The target is dihydrodipicolinate reductase from Paracoccaceae.

Target sequence: MKSAAIAILLLIGASGAASAQEVWNRLKGLDLNNGLVAQRLRFDDGATQSFGEDGSTRYAGDTSRRGHWKVAEDKLCAAWPPTVDWACYRVHRSGDGKRLRFTAEDGSETFATYMSR

Starting binder: SREELLKKLYEEERPVLEEVFGGDPEVLEELEEFIEKLARATDSNEAFMHLMEFLSKIHARMKEKGVSKARINDVLDRLQDPYYEFIKEARAL

Here is the predicted structure of the unmutated complex.
């Protein structure tokens, strides 16, 4: 096995990494609601969040919070008492349907995975 | 009935408020207003907006009284529990 084998391995690695762009589909309106209601998510940092049919939501990370969620103007909005401000996110779902991407108004992104049933 | 659930909600919220504010008629009037708005709410999003308004008013009154941040958070959490039970029970009617 000569130096040429190392060069071939580098080319193989590069080609495999770039062959398909991950597909993300924007969720809006009823599709957004149906993609969250009665679901529980695990964020990449290990926190979890559930979305109740009654409009309740619970976030469990380092601290636990109860709040309310709604779909408004094709965004997921959540409010966390005692604060009364809504924070709203554009939501995309991966092509395989397993992951969600939440994009805040400032463009920051957070990722979560549907928890198994 | 929905009316019985609203009465239950009032009776569960009132002692939490009395713990901090006593029998302050302005605070009890705010609770009564919240209950009346819930009675007219047509969906859970509208009902939650009324909860947010109510909690915001109670929060402001506790800050004005100099209640500690930790106690404020505890009281606001305790005021939420009867509301979520009301929503759950009202949906089952």
């Amino acid at each position: 096995m000569k130096s040429a084998a190392i060069a071939i391995l580098l080319l193989i690695g590069a080609s495999g990494a770039a062959s398909a762009q991950e597909v993300w589909n924007r969720l809006k309106g009823l599709d957004l609601n149906n993609g969250l209601v009665a679901q529980r998510l695990r964020f990449d940092d290990g926190a979890t969040q559930s979305f109740g049919e009654d409009g309740s939501t619970r976030y469990a990370g380092d601290t636990s919070r109860r709040g309310h969620w709604k779909v408004a103007e094709d965004k997921l909005c959540a409010a966390w008492p005692p604060t009364v401000d809504w924070a709203c996110y554009r939501v995309h779902r991966s092509g395989d349907g397993k992951r969600l991407r939440f994009t805040a108004e400032d463009g920051s992104e957070t990722f979560a995975t549907y928890m198994s049933r | 009935s929905r009316e019985e659930l609203l009465k239950k909600l009032y009776e569960e919220e009132r002692p939490v408020l009395e713990e901090v504010f006593g029998g302050d008629p302005e605070v009890l009037e705010e609770l009564e207003e919240f209950i009346e708005k819930l009675a007219r709410a047509t969906d859970s999003n509208e009902a939650f907006m009324h909860l947010m308004e109510f909690l915001s008013k109670i929060h402001a009154r506790m800050k004005e009284k100099g209640v500690s941040k930790a106690r404020i958070n505890d009281v606001l959490d305790r005021l939420q529990d009867p509301y979520y039970e009301f929503i759950k029970e009202a949906r089952a009617l």

Every structure and every effect on binding described here is predicted by computation, not measured.

## Positions 44 and 62

What does S44N/M62L do in the binder's third helix? The mutant ranks better and becomes the working design. The start has no reliable placement on the target, but now binder Asn44 hydrogen-bonds to the backbone of target Asp54. Leu62 makes no lasting contact, though either edit could be responsible.

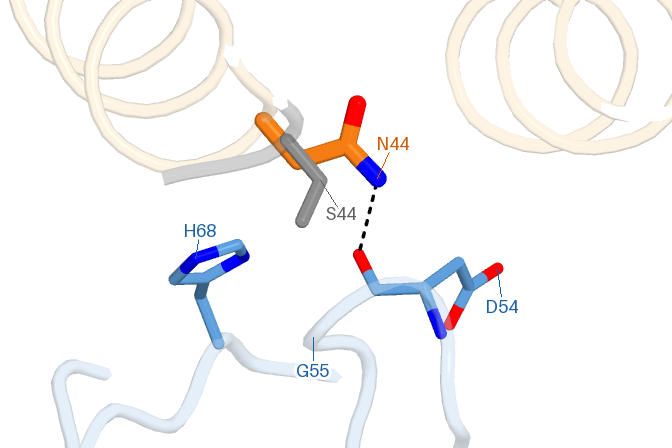
S44N near target Asp54, Gly55 and His68, with the old side chain gray, the new one orange and target residues blue. Each close-up shows one of several predicted models, with close polar atoms joined by dashes; the discussion ignores those that don't recur across predictions.

## Position 91

Can the fourth helix take a charge reversal, R91E? This edit is predicted to be deleterious and is dropped. Binder Arg91 forms a salt bridge with target Glu53, whereas the mutant finds no dependable placement, plausibly because two carboxylates would repel.

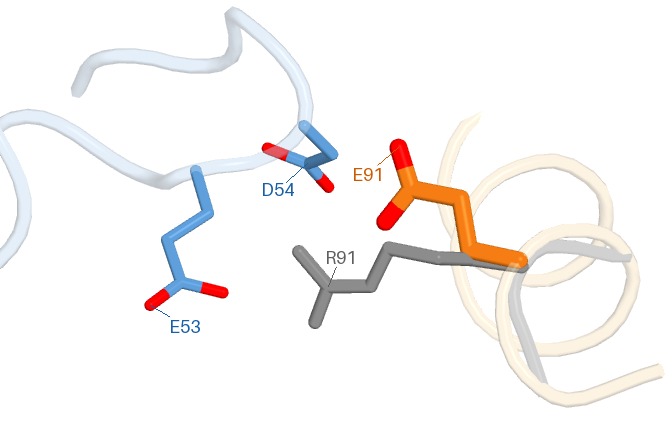
R91E, overlaid on the earlier pose, near target Glu53 and Asp54.

## Position 84

What about Y84Q, in the same helix? It ranks far worse, so tyrosine stays. Binder Tyr84 lies against target Ser56 and Arg66 and hydrogen-bonds to the Gly67 backbone. With glutamine the docking becomes uncertain, suggesting that this patch favors a broad ring.

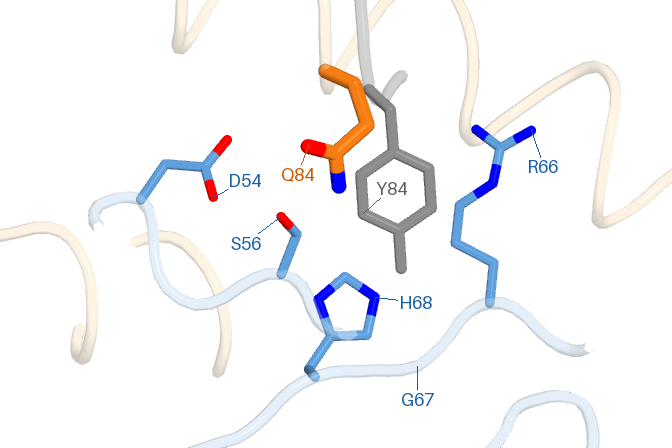
Y84Q near target Ser56, Arg66 and Gly67.

## Positions 84 and 88

How does Y84W/K88D fare? It outperforms the working design in silico, and both edits are kept. Binder Trp84 gives up tyrosine's hydrogen bond but covers target Arg66 and Gly67. Asp88 forms a salt bridge with Arg66, where Lys88 had no stable partner.

The binder also shifts, losing the bridges from its Asp81 to target Arg66 and its Arg91 to target Glu53. In exchange, binder Asn44 gains a hydrogen bond to Asp54, Asp77 meets Pro82, and Gln80 bonds to the Pro81 backbone. Neither edit can claim the gain alone.

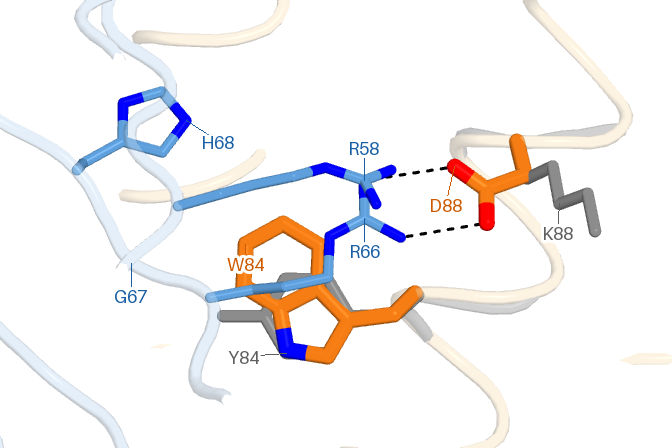
Y84W/K88D near target Arg66 and Gly67, with the old binder overlaid on the new pose.

## Positions 44 and 48

What follows from N44R/F48H in the third helix? The mutant is expected to be a much weaker binder and is discarded. Binder Asn44 bonds to target Asp54, while Phe48 nestles among target His68, Ala79, Pro81 and Trp86. The mutant has no convincing pose. Histidine may be too polar for that site, or arginine too long for its own.

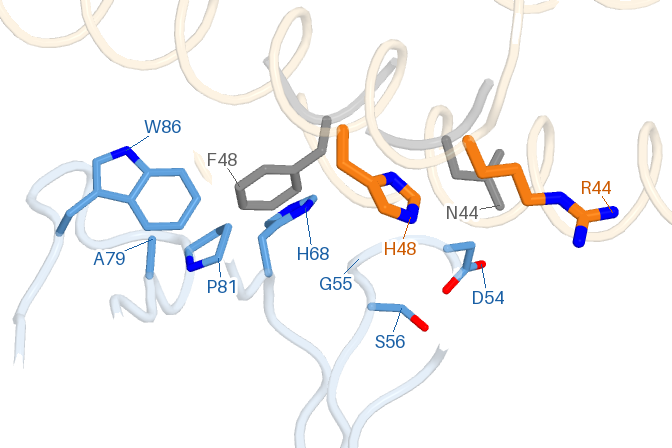
N44R/F48H near target Asp54, His68, Pro81 and Trp86.

## Position 52

Does M52L, a turn further along, matter? It ranks far better and joins the working design. Binder Met52 touches target Ala79 and Val84; leucine touches Val84 and Trp86, and binder Phe48 now reaches target Gly67. The branched, less flexible side chain probably fits this hydrophobic surface more snugly.

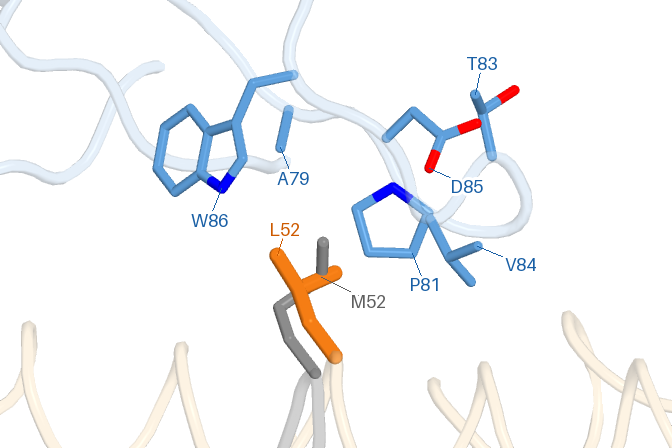
M52L near target Ala79, Val84 and Trp86.

## Position 56

And S56K, another turn along? The edit is predicted to be neutral and is not adopted. Binder Ser56 only grazes target Val84, while lysine rests against it, but binder Phe48 loses target Gly67. These changes may cancel.

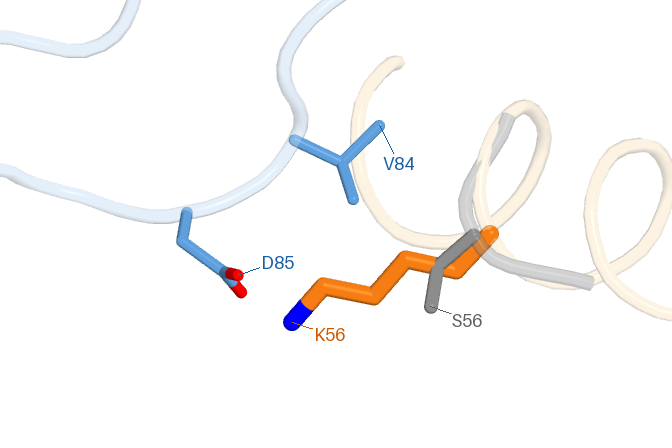
S56K near target Val84 and Asp85.

## Position 77

What does D77Q do in the fourth helix? It underperforms in silico, so aspartate remains. Binder Asp77 sits against target Pro82, which glutamine hardly reaches despite its extra length. The shorter side chain seems to fit this loop more closely.

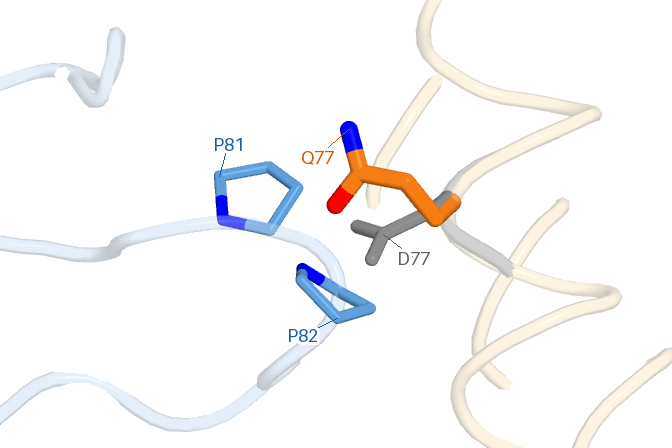
D77Q near target Pro81 and Pro82.

## Positions 45 and 55

How do the third-helix edits N45Q/L55V compare? Together they rank far worse and are set aside. Binder Asn45 hydrogen-bonds to target His68, but glutamine merely leans on it. Binder Leu55 contacts target Pro81, while valine contacts Pro82 instead. Binder Asn73 also loses Pro82, and Arg91 approaches the like-charged target Arg66. Even conservative substitutions can apparently disturb the wider fit.

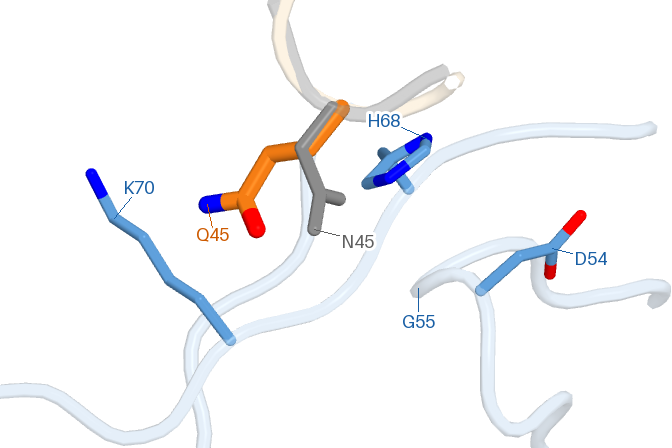
N45Q near target Asp54 and His68.

## Positions 44 and 55

What if the binder receives glutamates, N44E/L55E? The pair is predicted to be strongly deleterious and is rejected. Binder Asn44 bonds to target Asp54 and Leu55 rests on target Pro81, but the mutant cannot be placed reliably. Likely costs are an acid facing an acid and a charge against proline's nonpolar ring.

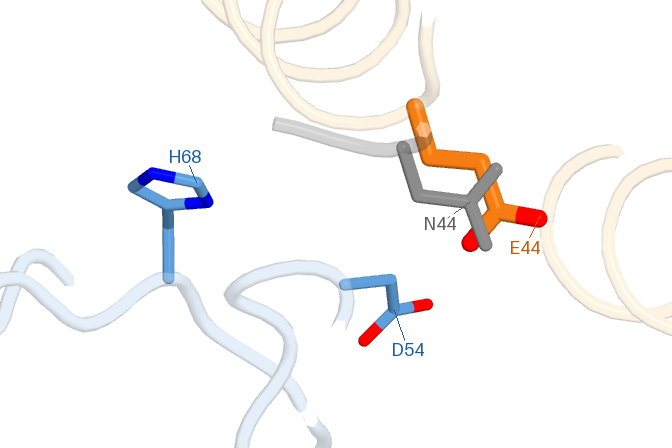
N44E near target Asp54 and His68.

## Position 76

What comes of L76A in the fourth helix? The mutant is expected to be a stronger binder and becomes the working design. Binder Ala76 contacts target Pro82 just as leucine does, and binder His59 gains a hydrogen bond to that proline's backbone. Less bulk may let the loop settle closer.

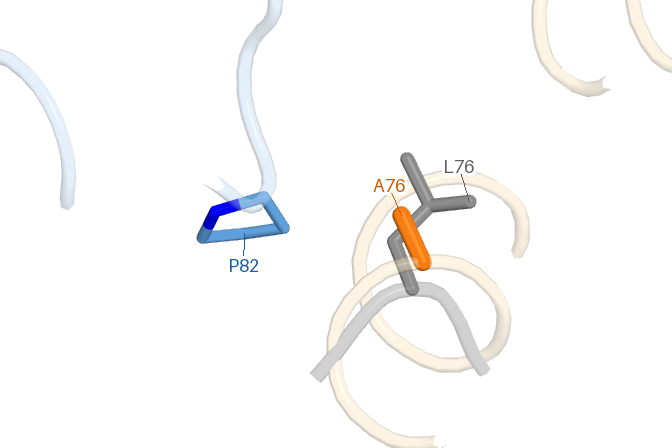
L76A near target Pro82.

## Positions 55 and 88

Where does L55A/D88E land? It ranks far worse, leaving the working design unchanged. Binder Leu55 contacts target Pro81 and Asp88 pairs with target Arg66, whereas the mutant has no trustworthy pose. Alanine may be too short, or glutamate may misplace the charge.

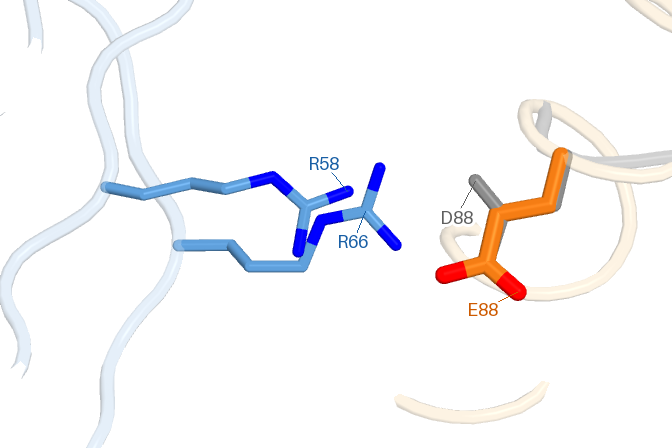
D88E, overlaid on the earlier pose, near target Arg58 and Arg66.

## Positions 44 and 56

How do the larger side chains of N44Y/S56M perform? The mutant underperforms in silico and is not kept. Binder Tyr44 lies against target Asp54 without asparagine's hydrogen bond. Binder Met56 engages target Val84 more than serine does, and Asn45 adds packing against target His68. The extra surface may not repay the lost bond.

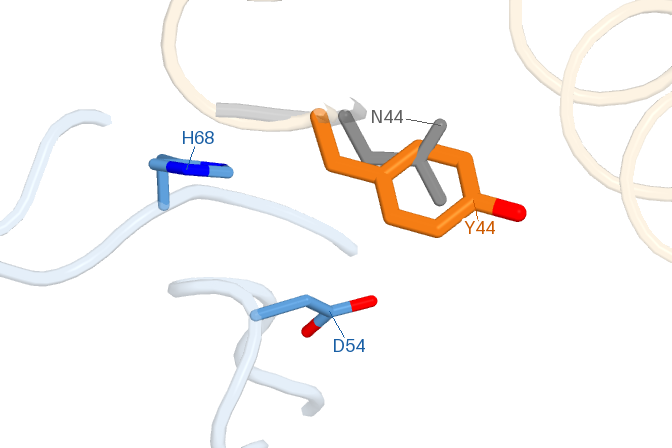
N44Y near target Asp54 and His68.

## Positions 84 and 88 again

What happens when W84Y/D88K restores the original residues? The mutant ranks far worse, so tryptophan and aspartate stay. The binder shifts: its Tyr84, Asp81 and Arg91 recover their earlier contacts, and its His59 leans on target Pro82. However, Lys88 cannot replace the bridge to target Arg66, binder Asn44 and Asn45 lose their hydrogen bonds, and Phe48 leaves target Gly67. Trp84 and Asp88 together seem to support contacts well beyond their own.

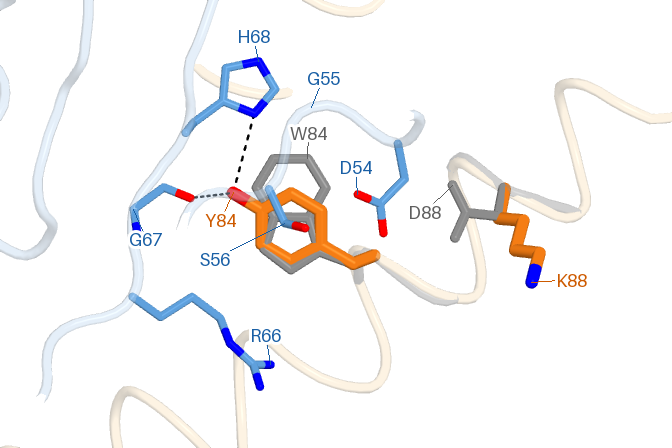
W84Y/D88K near target Ser56, Arg66 and Gly67, with the old binder overlaid on the new pose.

## Positions 56 and 77

What of S56W/D77I, spanning both helices? A much weaker binder is expected, and the edits are dropped. Binder Trp56 presses on target Val84, but Ile77 lacks aspartate's steady contact with target Pro82, and binder Leu55 loses target Pro81. Added hydrophobic bulk may loosen the hold on this loop.

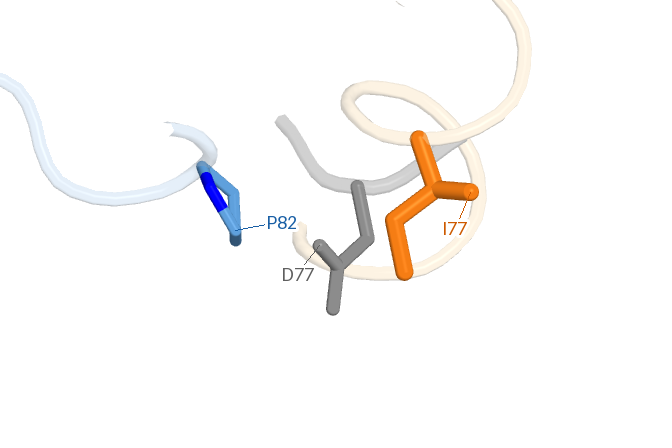
D77I near target Pro82.

## Position 51

What does L51P do within the third helix? It is predicted to be strongly deleterious and is discarded. Binder Leu51 only skims target Pro81, while proline meets target His68. Binder Phe48, Met49 and Leu52 pick up target Gly55, Lys70 and Ala79 respectively, but Asn44 and Asn45 lose their hydrogen bonds and Phe48 loses Gly67. Proline, lacking a backbone NH, probably distorts the helix.

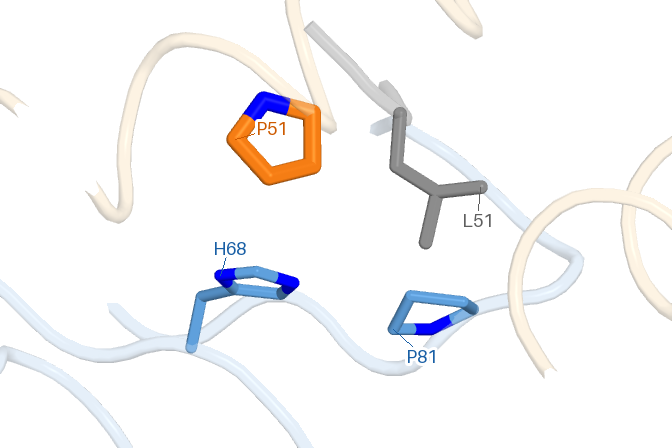
L51P near target His68 and Pro81.

## The resulting design

The best design carries S44N/M52L/M62L/L76A/Y84W/K88D. It ranks far better than the start, and its interface is predicted with confidence.

Final binder: SREELLKKLYEEERPVLEEVFGGDPEVLEELEEFIEKLARATDNNEAFMHLLEFLSKIHARLKEKGVSKARINDVADRLQDPYWEFIDEARAL

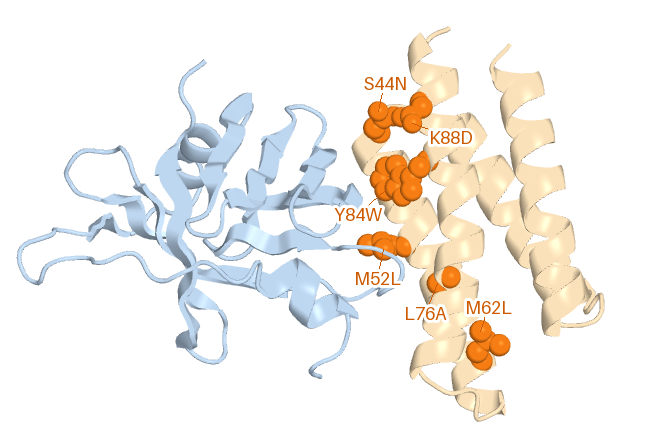
The whole final complex, with the target pale blue, the binder pale orange and side chains that differ from the start as orange spheres.

So what does this target want? The predictions favor a hydrophobic center, with binder Phe48, Met49, Leu52 and Leu55 covering target Ala79, Pro81, Val84 and Trp86. Beside it, they favor short amides at binder positions 44 and 45, hydrogen-bonding to target Asp54 and His68.

Around target Pro82, they favor the compact binder residues Ala76 and Asp77 alongside Asn73, with His59 and Gln80 bonding to the target loop's backbone. At target Arg66 and Gly67, they prefer a large aromatic ring and a short acid, binder Trp84 with Asp88.

They disfavor proline at binder position 51, glutamine at 77 or 84, and an acid at 91 while it faces target Glu53. Extra bulk at 56 shows no benefit. Replacing binder Asn44, Asn45, Phe48 or Leu55 also looks risky, although that evidence comes only from paired edits.